Point mutations in an antibody Fv against an alphaproteobacterial response regulator

The surface covered by the binder was a patch of helices and neighbouring loops on a response regulator from Alphaproteobacteria. It mixed small hydrophobic residues, mostly alanine and valine, with several acidic side chains and an arginine. Every structure and binding effect described here was predicted by computation, and none was measured.

Target sequence: MQKTVLVVEDEVLIAMDMQATLECLGWIVMGPTPTVKGALGLMDRELPAVAILDMNLGRELVTPVAEALRDREVPFLIASACVDPVALGGAVFEGVTNIGKPFNERGIATALAALDLPGLS

Starting Fv: VH: EVQLVQSGAEVKKPGSSVKVSCKASGGTFRKYVFSWVRQAPGQGLEWMGGITPVYGTVNYAQKFQGRVTITADESTSTAYMELSSLRSEDTAVYYCARSSQDSRRLEIWGQGTLVTVSS VL: NFMLTQPHSVSESPGKTVTISCTRSSGSIRKNYVYWYQQRPGSAPTTVIYRNDKRASGVPDRFSGSIDSSSNSASLTISGLKTEDEADYYCQSYDSSTSTYVFGGGTKLTVL

The predicted pose of the binder on its target:
Amino acid sequence: MQKTVLVVEDEVLIAMDMQATLECLGWIVMGPTPTVKGALGLMDRELPAVAILDMNLGRELVTPVAEALRDREVPFLIASACVDPVALGGAVFEGVTNIGKPFNERGIATALAALDLPGLS
Amino acid sequence: EVQLVQSGAEVKKPGSSVKVSCKASGGTFRKYVFSWVRQAPGQGLEWMGGITPVYGTVNYAQKFQGRVTITADESTSTAYMELSSLRSEDTAVYYCARSSQDSRRLEIWGQGTLVTVSS
Amino acid sequence: NFMLTQPHSVSESPGKTVTISCTRSSGSIRKNYVYWYQQRPGSAPTTVIYRNDKRASGVPDRFSGSIDSSSNSASLTISGLKTEDEADYYCQSYDSSTSTYVFGGGTKLTVL
């Protein structure tokens, strides 16, 4: 499986920063995309090895993307200032690592390395 | 194959301590969460606590706070549970169990370690 | 802080359907996933249902899980009951407020 990461983030500068950081770490970025619809559309074409999700996408929560990732057994992380993702977005966020905002290269690398990624061992 | 292999059965006197080991094989130890669950004879499952080695975080069930210490040694891929001030009601089978960080599923279980506390 | 309550035992004949309940004492059953484990005598538990209604690998499709907000409970349903299904069954959730695992008291299933 390719080293691909789906990024769902509605703030353009944050999305660009995340993409640059991930590419520096050797990842191929899917997206970034600012919406639930955009993320689900990308996943219909190709499943990523992992996703990094912002909780709040402006007018909507990312919850439907998280649920689709769970259904397809794709692991994911949260990058959010939210202190309680389960309370905000639902049970689907149970146990999910929140790398926070602001994030840095080391924090992203550690969180990705801790995941059990299918086919990437 | 991923396996959790626990140390052997122990017989202990009241007031002493026991330390049970859980060696993980076939995987990357630091990626996972390791929990300890005990089962007294004829009784149900009781979660005691768990450790996430990559972040160094340990959580304990309130009932065992102050008596249980859970540690991990990444160099040997081994988790440990130490229970102090043993009483007869601590007689149980002690299991270690592993979960992925993004799940609260106890997916892989050790074979269990019988600890008998008797005078 | 919540508890999960299960019946102590249930029994049913081969070929029939049994349902084991798991009632949450406080907060919504929907707030946290429910997991179900099977334990045969002398063995460690194994997962049968994860994340409310997903079957673990190798688990027959006659096992199913569900949750019900009105009774604030989860259910494990086993249809086409076989003698090999005789075991203890435990539900489990995670209490995020205390960072602890919560198990139900367990249910002994007898297949007569």

On the target, Arg70, Asp71, Val86, Ala91, Val92, Thr110, Ala111, Ala113 and Ala114 lay in helices, while Glu73, Pro75, Glu94, Gly95, Thr97, Leu115 and Asp116 lay in loops. Binder residues are marked VH or VL and numbered sequentially along each chain. Each mutant was built from and compared with the baseline, meaning the best design up to that point.

The first mutant, VH p.Val54Lys in CDR-H2, underperformed the starting Fv in silico. A compact hydrophobic side chain had become a long, positively charged one. Neither Fv could be placed on the target with confidence, so contacts offered no explanation. The starting design remained the baseline.

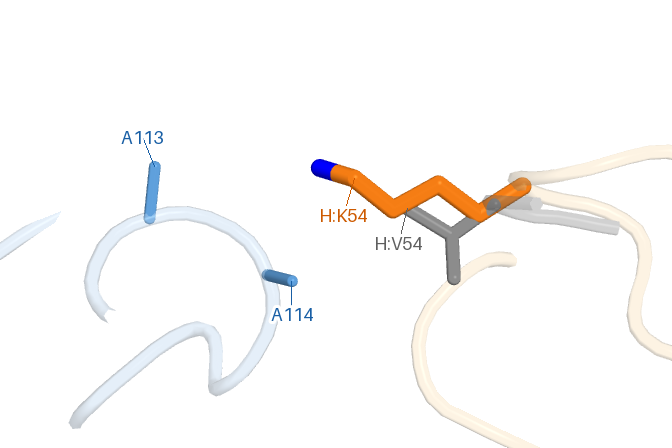
VH p.Val54Lys with the old binder laid onto the new pose, showing the old side chain in gray, the new one in orange and target Ala113 and Ala114 in blue. Dashes in these pictures mark polar contacts in a single prediction; the text goes by what most predictions agree on, which may be fewer bonds.

VL p.Ser96Asn, in CDR-L3, was predicted to improve binding. The serine version had lacked a reliable placement, whereas the mutant settled with its asparagine against target Val86. Asparagine is still polar but extends farther than serine, and that reach may have let the loop rest on the helical valine. The mutation was carried forward into the new baseline.

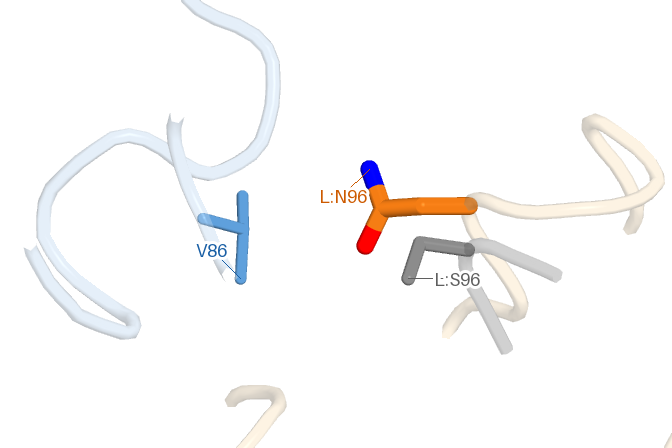
VL p.Ser96Asn, shown with target Val86.

With VL p.Lys31Ser in CDR-L1, computed binding went down sharply. The lysine had only grazed target Val86 and Ala91, yet the serine mutant could not be positioned reliably. Losing the long aliphatic chain or its positive charge may have mattered, although such faint contacts did not account for the size of the drop. The lysine was kept.

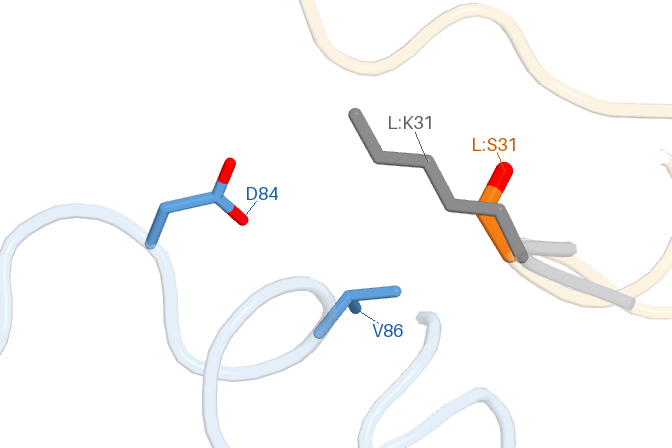
VL p.Lys31Ser laid onto the earlier design's pose, with target Asp84 and Val86.

At the adjacent CDR-L1 position, VL p.Arg30Leu left computed binding about unchanged. Arginine and leucine each made only glancing contact with target Ala91. Since a charged side chain and a hydrophobic one fared alike, this position probably contributed little to the interface. The baseline retained its arginine.

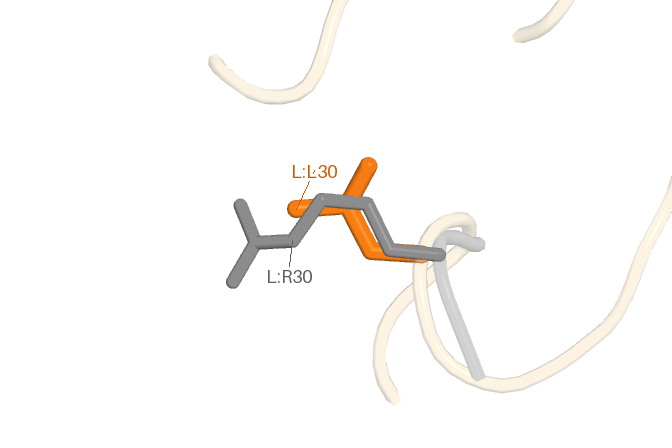
VL p.Arg30Leu, with no target residue near enough to be drawn.

VH p.Gln101Phe, in CDR-H3, was predicted to impair binding severely. The glutamine had brushed target Gly95, Thr97 and Ala114, and with phenylalanine the arrangement of the complex became uncertain. A flexible amide can adapt to a loop surface in ways that a rigid aromatic ring cannot, so added bulk or lost polarity was a plausible cause. The mutation was dropped.

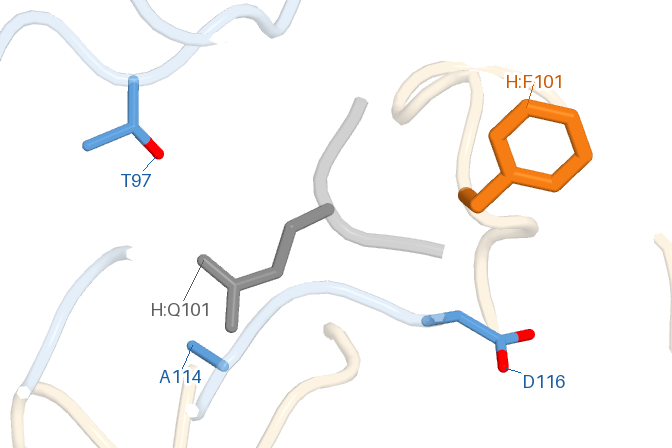
VH p.Gln101Phe laid onto the earlier design's pose, with target Thr97, Ala114 and Asp116.

The CDR-L1 mutant VL p.Tyr33Arg underperformed the baseline in silico by a wide margin. The tyrosine had lain against target Ala91, Val92 and Glu94, while the arginine mutant had no dependable binding mode. In principle arginine could pair with the glutamate, but it was probably a poor substitute for an aromatic ring over the alanine and valine. Tyrosine stayed.

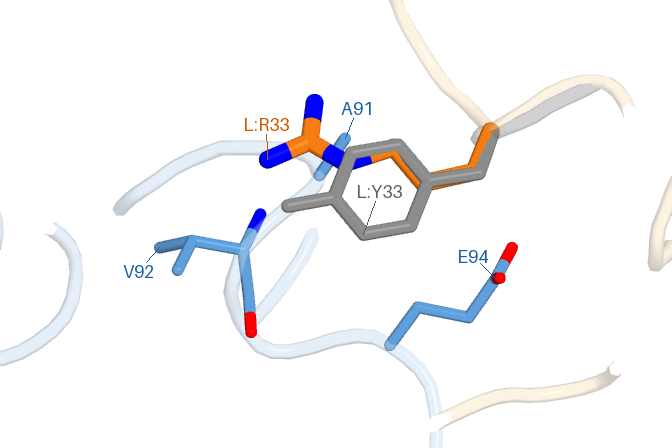
VL p.Tyr33Arg laid onto the earlier design's pose, with target Ala91, Val92 and Glu94.

After VH p.Asp102Ile in CDR-H3, computed binding fell steeply. The aspartate had formed a salt bridge and a backbone hydrogen bond with target Arg70. Isoleucine has no charge to offer an arginine, and its branching near the backbone might also have disturbed the hydrogen bond. No trustworthy complex emerged for the mutant, and the baseline was unchanged.

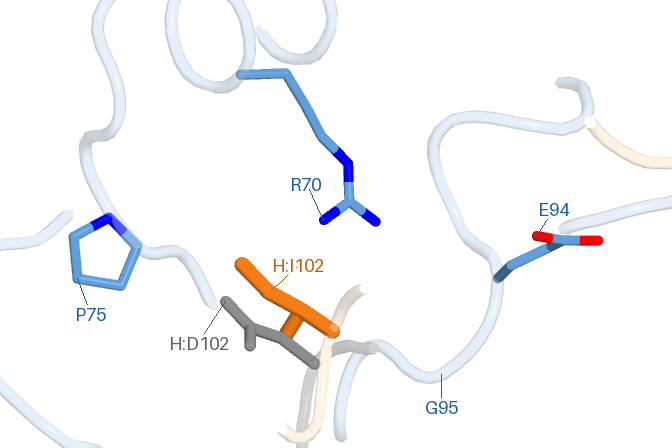
VH p.Asp102Ile, shown with target Arg70, Pro75, Glu94 and Gly95.

VH p.Arg30Asn, in CDR-H1, outperformed the baseline in silico. The arginine had made no consistent contact with the target, and the asparagine came just within reach of target Ala114. A shorter, neutral side chain may have been easier to accommodate at this edge of the site, but so light a contact did not fully explain the gain. The mutant became the baseline, now carrying VH Asn30 along with VL Asn96.

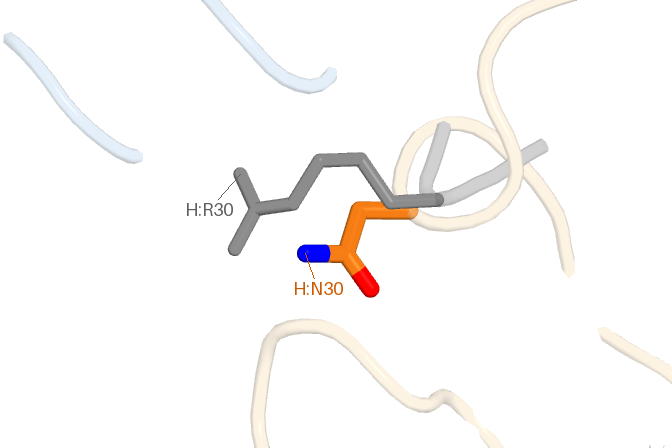
VH p.Arg30Asn, with no target residue close enough to appear.

On this baseline, VL p.Lys31Ser was tried again and was predicted to impair binding greatly. As before, the CDR-L1 lysine had skimmed target Val86 and Ala91, and serine left the placement of the Fv unresolved. The same result in both backgrounds suggested that the lysine did more than its contacts revealed, perhaps through longer-range attraction to an acidic surface or by supporting its own loop. It was retained.

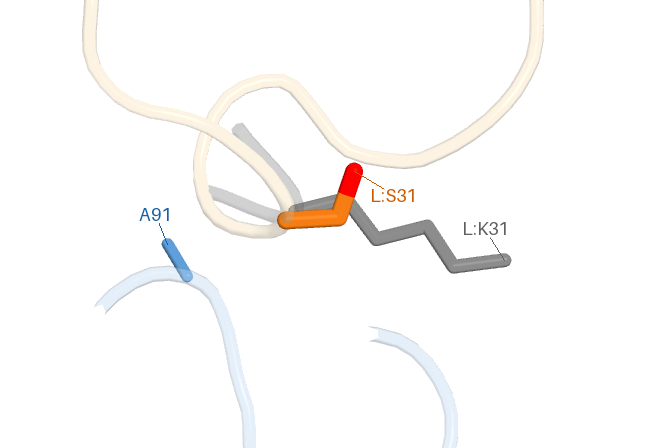
VL p.Lys31Ser laid onto the earlier design's pose, with target Ala91.

The charge reversal VH p.Asp102Arg sent computed binding far down. It removed the CDR-H3 aspartate that had held target Arg70 through a salt bridge and a backbone hydrogen bond, and the mutant found no well-defined position. Loss of the ion pair was the likely cause, possibly compounded by repulsion between the arginines. The mutation was not kept.

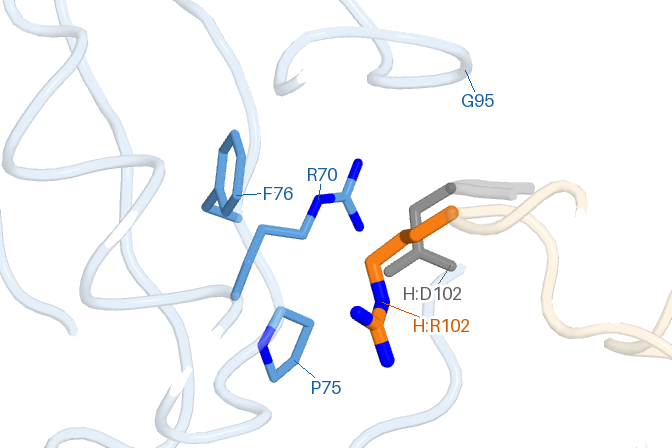
VH p.Asp102Arg, shown with target Arg70, Pro75, Phe76 and Gly95.

At the same position, VH p.Asp102Asn heavily underperformed in silico. Asparagine has nearly the size and shape of aspartate and can still form hydrogen bonds, but it cannot make a salt bridge with target Arg70, and the modelled complex was again unreliable. With hydrophobic, basic and neutral polar replacements all faring poorly, the simplest inference was that the negative charge itself mattered. Aspartate remained in the baseline.

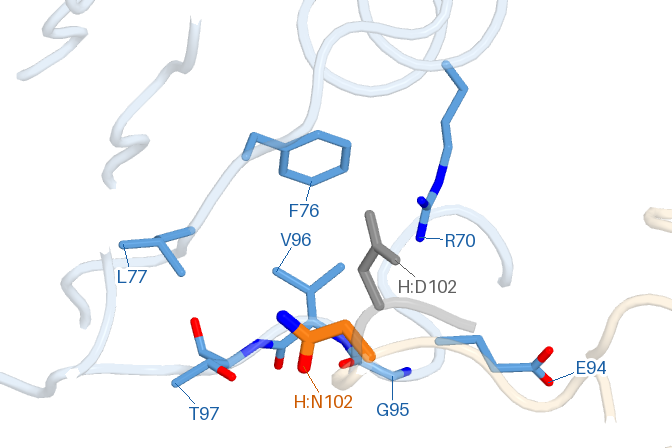
VH p.Asp102Asn laid onto the earlier design's pose, with target residues including Arg70, Glu94, Gly95 and Thr97.

For VL p.Tyr33Asn in CDR-L1, the prediction was a large impairment of binding. The ring that had covered target Ala91, Val92 and Glu94 gave way to a short amide, and the Fv lost its clear orientation. Asparagine was probably too small and too polar to span that surface. The baseline stood.

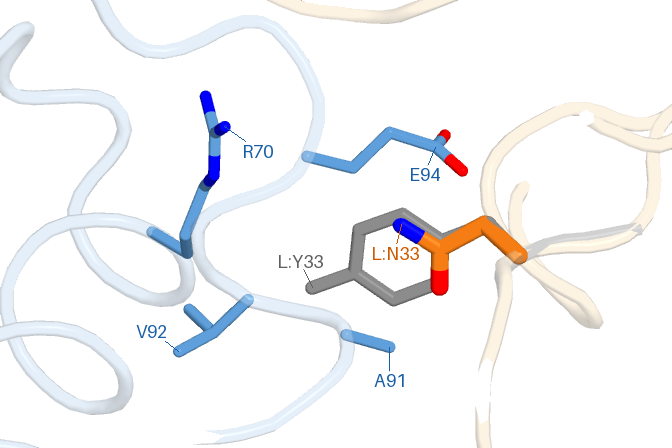
VL p.Tyr33Asn laid onto the earlier design's pose, with target Arg70, Ala91, Val92 and Glu94.

With VL p.Tyr33Trp, computed binding went down substantially. Tryptophan preserved aromatic character where tyrosine had met target Ala91, Val92 and Glu94, yet it yielded no convincing complex. Taken with the arginine and asparagine mutants, this suggested that the site suited the particular shape of tyrosine, and perhaps its hydroxyl. The mutant was set aside.

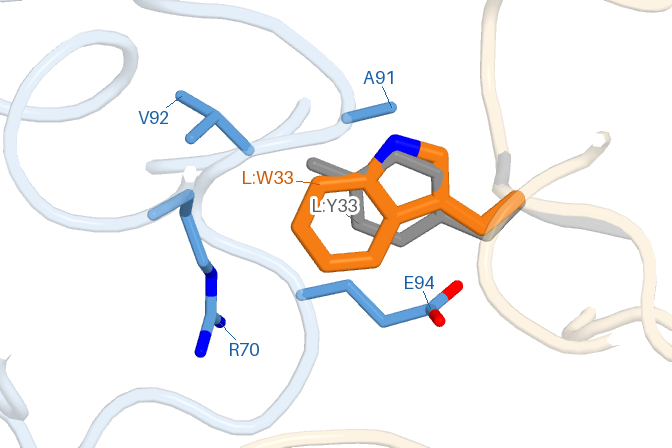
VL p.Tyr33Trp laid onto the earlier design's pose, with target Arg70, Ala91, Val92 and Glu94.

VH p.Ser100Lys, in CDR-H3, far outperformed the baseline in silico. The serine had had no persistent contact, whereas the lysine reached target Asp116 and lay against it. A long, basic side chain plausibly suited this acidic loop residue, although the modelled contact was not a salt bridge. Elsewhere, VH Gln101 settled more firmly against target Ala114, and VL Asn32 gained a hydrogen bond to target Glu94. Part of the benefit may therefore have come from closer seating of both chains. The mutation joined the baseline.

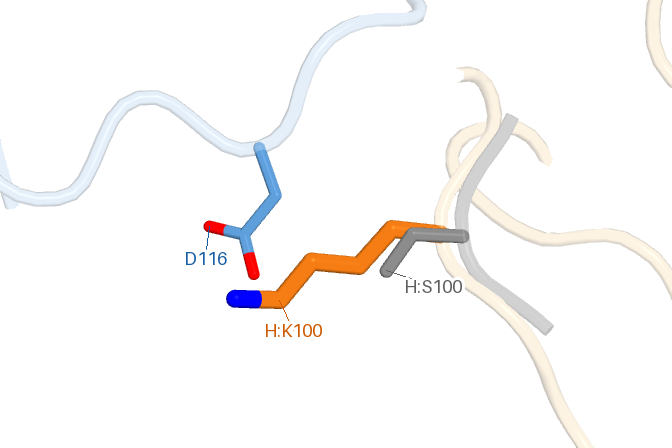
VH p.Ser100Lys, shown with target Asp116.

Next to it in CDR-H3, VH p.Gln101Trp was predicted to impair binding strongly. The glutamine had been resting against target Ala114, and with tryptophan the binding mode could no longer be defined. This echoed the phenylalanine mutant and supported the inference that a bulky aromatic ring was a poor fit in place of the slim, polar side chain. Glutamine was kept.

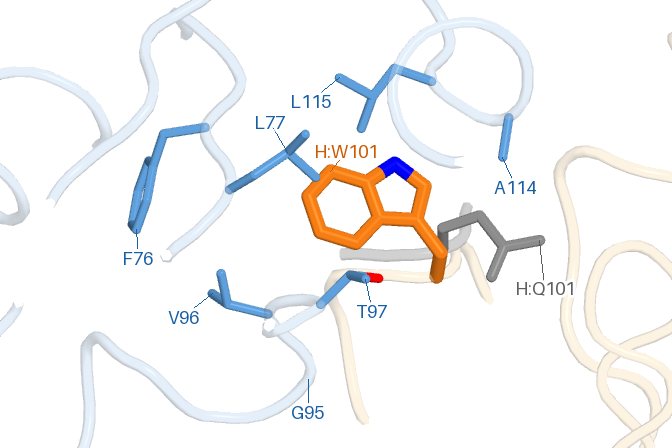
VH p.Gln101Trp, shown with target residues including Gly95, Thr97, Ala114 and Leu115.

VL p.Tyr33Trp, repeated on the baseline containing VH Lys100, underperformed badly in silico. The CDR-L1 tyrosine had still been lying across target Ala91, Val92 and Glu94, and its replacement once more left the complex uncertain. The gain in VH apparently could not compensate for this change in VL, and the baseline was retained.

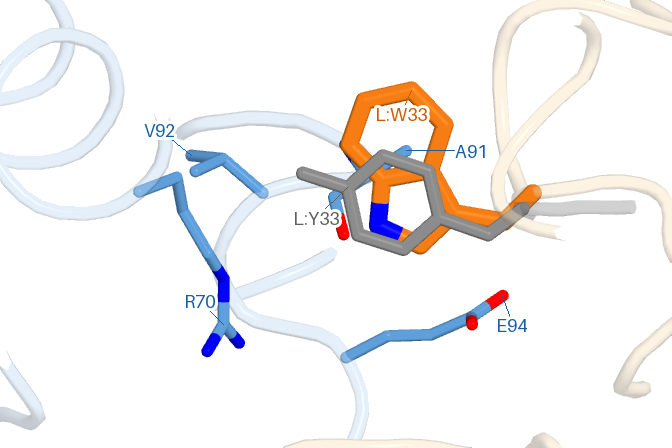
VL p.Tyr33Trp, shown with target Arg70, Ala91, Val92 and Glu94.

The best design of the series combined VL p.Ser96Asn, VH p.Arg30Asn and VH p.Ser100Lys. It outperformed the starting Fv in silico by a large margin, and its interface was predicted with confidence.

Final Fv: VH: EVQLVQSGAEVKKPGSSVKVSCKASGGTFNKYVFSWVRQAPGQGLEWMGGITPVYGTVNYAQKFQGRVTITADESTSTAYMELSSLRSEDTAVYYCARSKQDSRRLEIWGQGTLVTVSS VL: NFMLTQPHSVSESPGKTVTISCTRSSGSIRKNYVYWYQQRPGSAPTTVIYRNDKRASGVPDRFSGSIDSSSNSASLTISGLKTEDEADYYCQSYDNSTSTYVFGGGTKLTVL

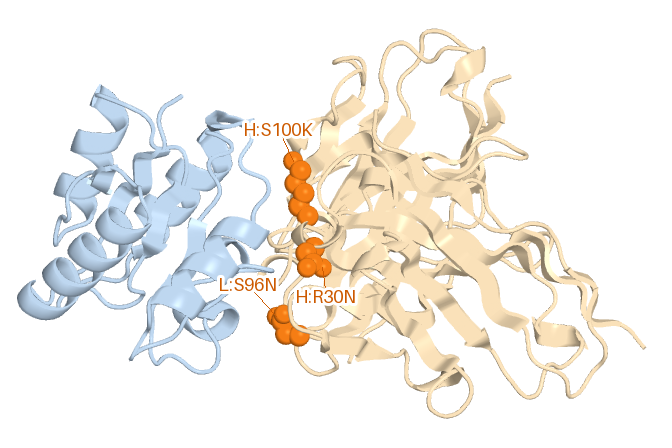
The whole final complex, with the target in pale blue, the binder in pale orange and the side chains that differ from the start as orange spheres.

In the final model, VH covered the target's stretch from Thr110 to Asp116. VH Lys31 hydrogen-bonded to the backbone of target Ala113 and Leu115 and joined VH Val54 and VH Gln101 around target Ala114. That nonpolar setting may explain why lysine had fared worse than valine at VH position 54. VH Tyr55 leaned on target Thr110, while target Asp116 met VH Lys100 and formed a hydrogen bond with VH Tyr32.

VL and CDR-H3 shared the rest of the site. Target Glu94 was hydrogen-bonded by VL Asn32 and VL Tyr35 and flanked by VL Tyr33 and VH Arg104. In CDR-L2, VL Lys54 formed a salt bridge with target Asp71, and VL Arg51 did so with target Glu73, which also hydrogen-bonded to the framework residue VL Tyr50. VL Arg51 also lay along target Arg70 and hydrogen-bonded to its backbone. This brought like charges close together, a cost that the salt bridge from VH Asp102 may have eased.

Against this target, the predictions favored an aspartate at VH 102 to pair with target Arg70, a tyrosine at VL 33 over target Ala91, Val92 and Glu94, a lysine at VH 100 to reach target Asp116, and a flexible glutamine at VH 101 beside target Ala114. They also preferred lysine to serine at VL 31, valine to lysine at VH 54, and asparagine at both VH 30 and VL 96, while VL 30 accepted arginine or leucine. Basic and hydrogen-bonding side chains faced target Asp71, Glu73 and Glu94, though those pairings were not tested by mutation. The changes to avoid, judging by the largest predicted losses, were removing the negative charge at VH 102, placing an aromatic ring at VH 101, shortening VL Lys31 to serine, and replacing VL Tyr33, even with tryptophan.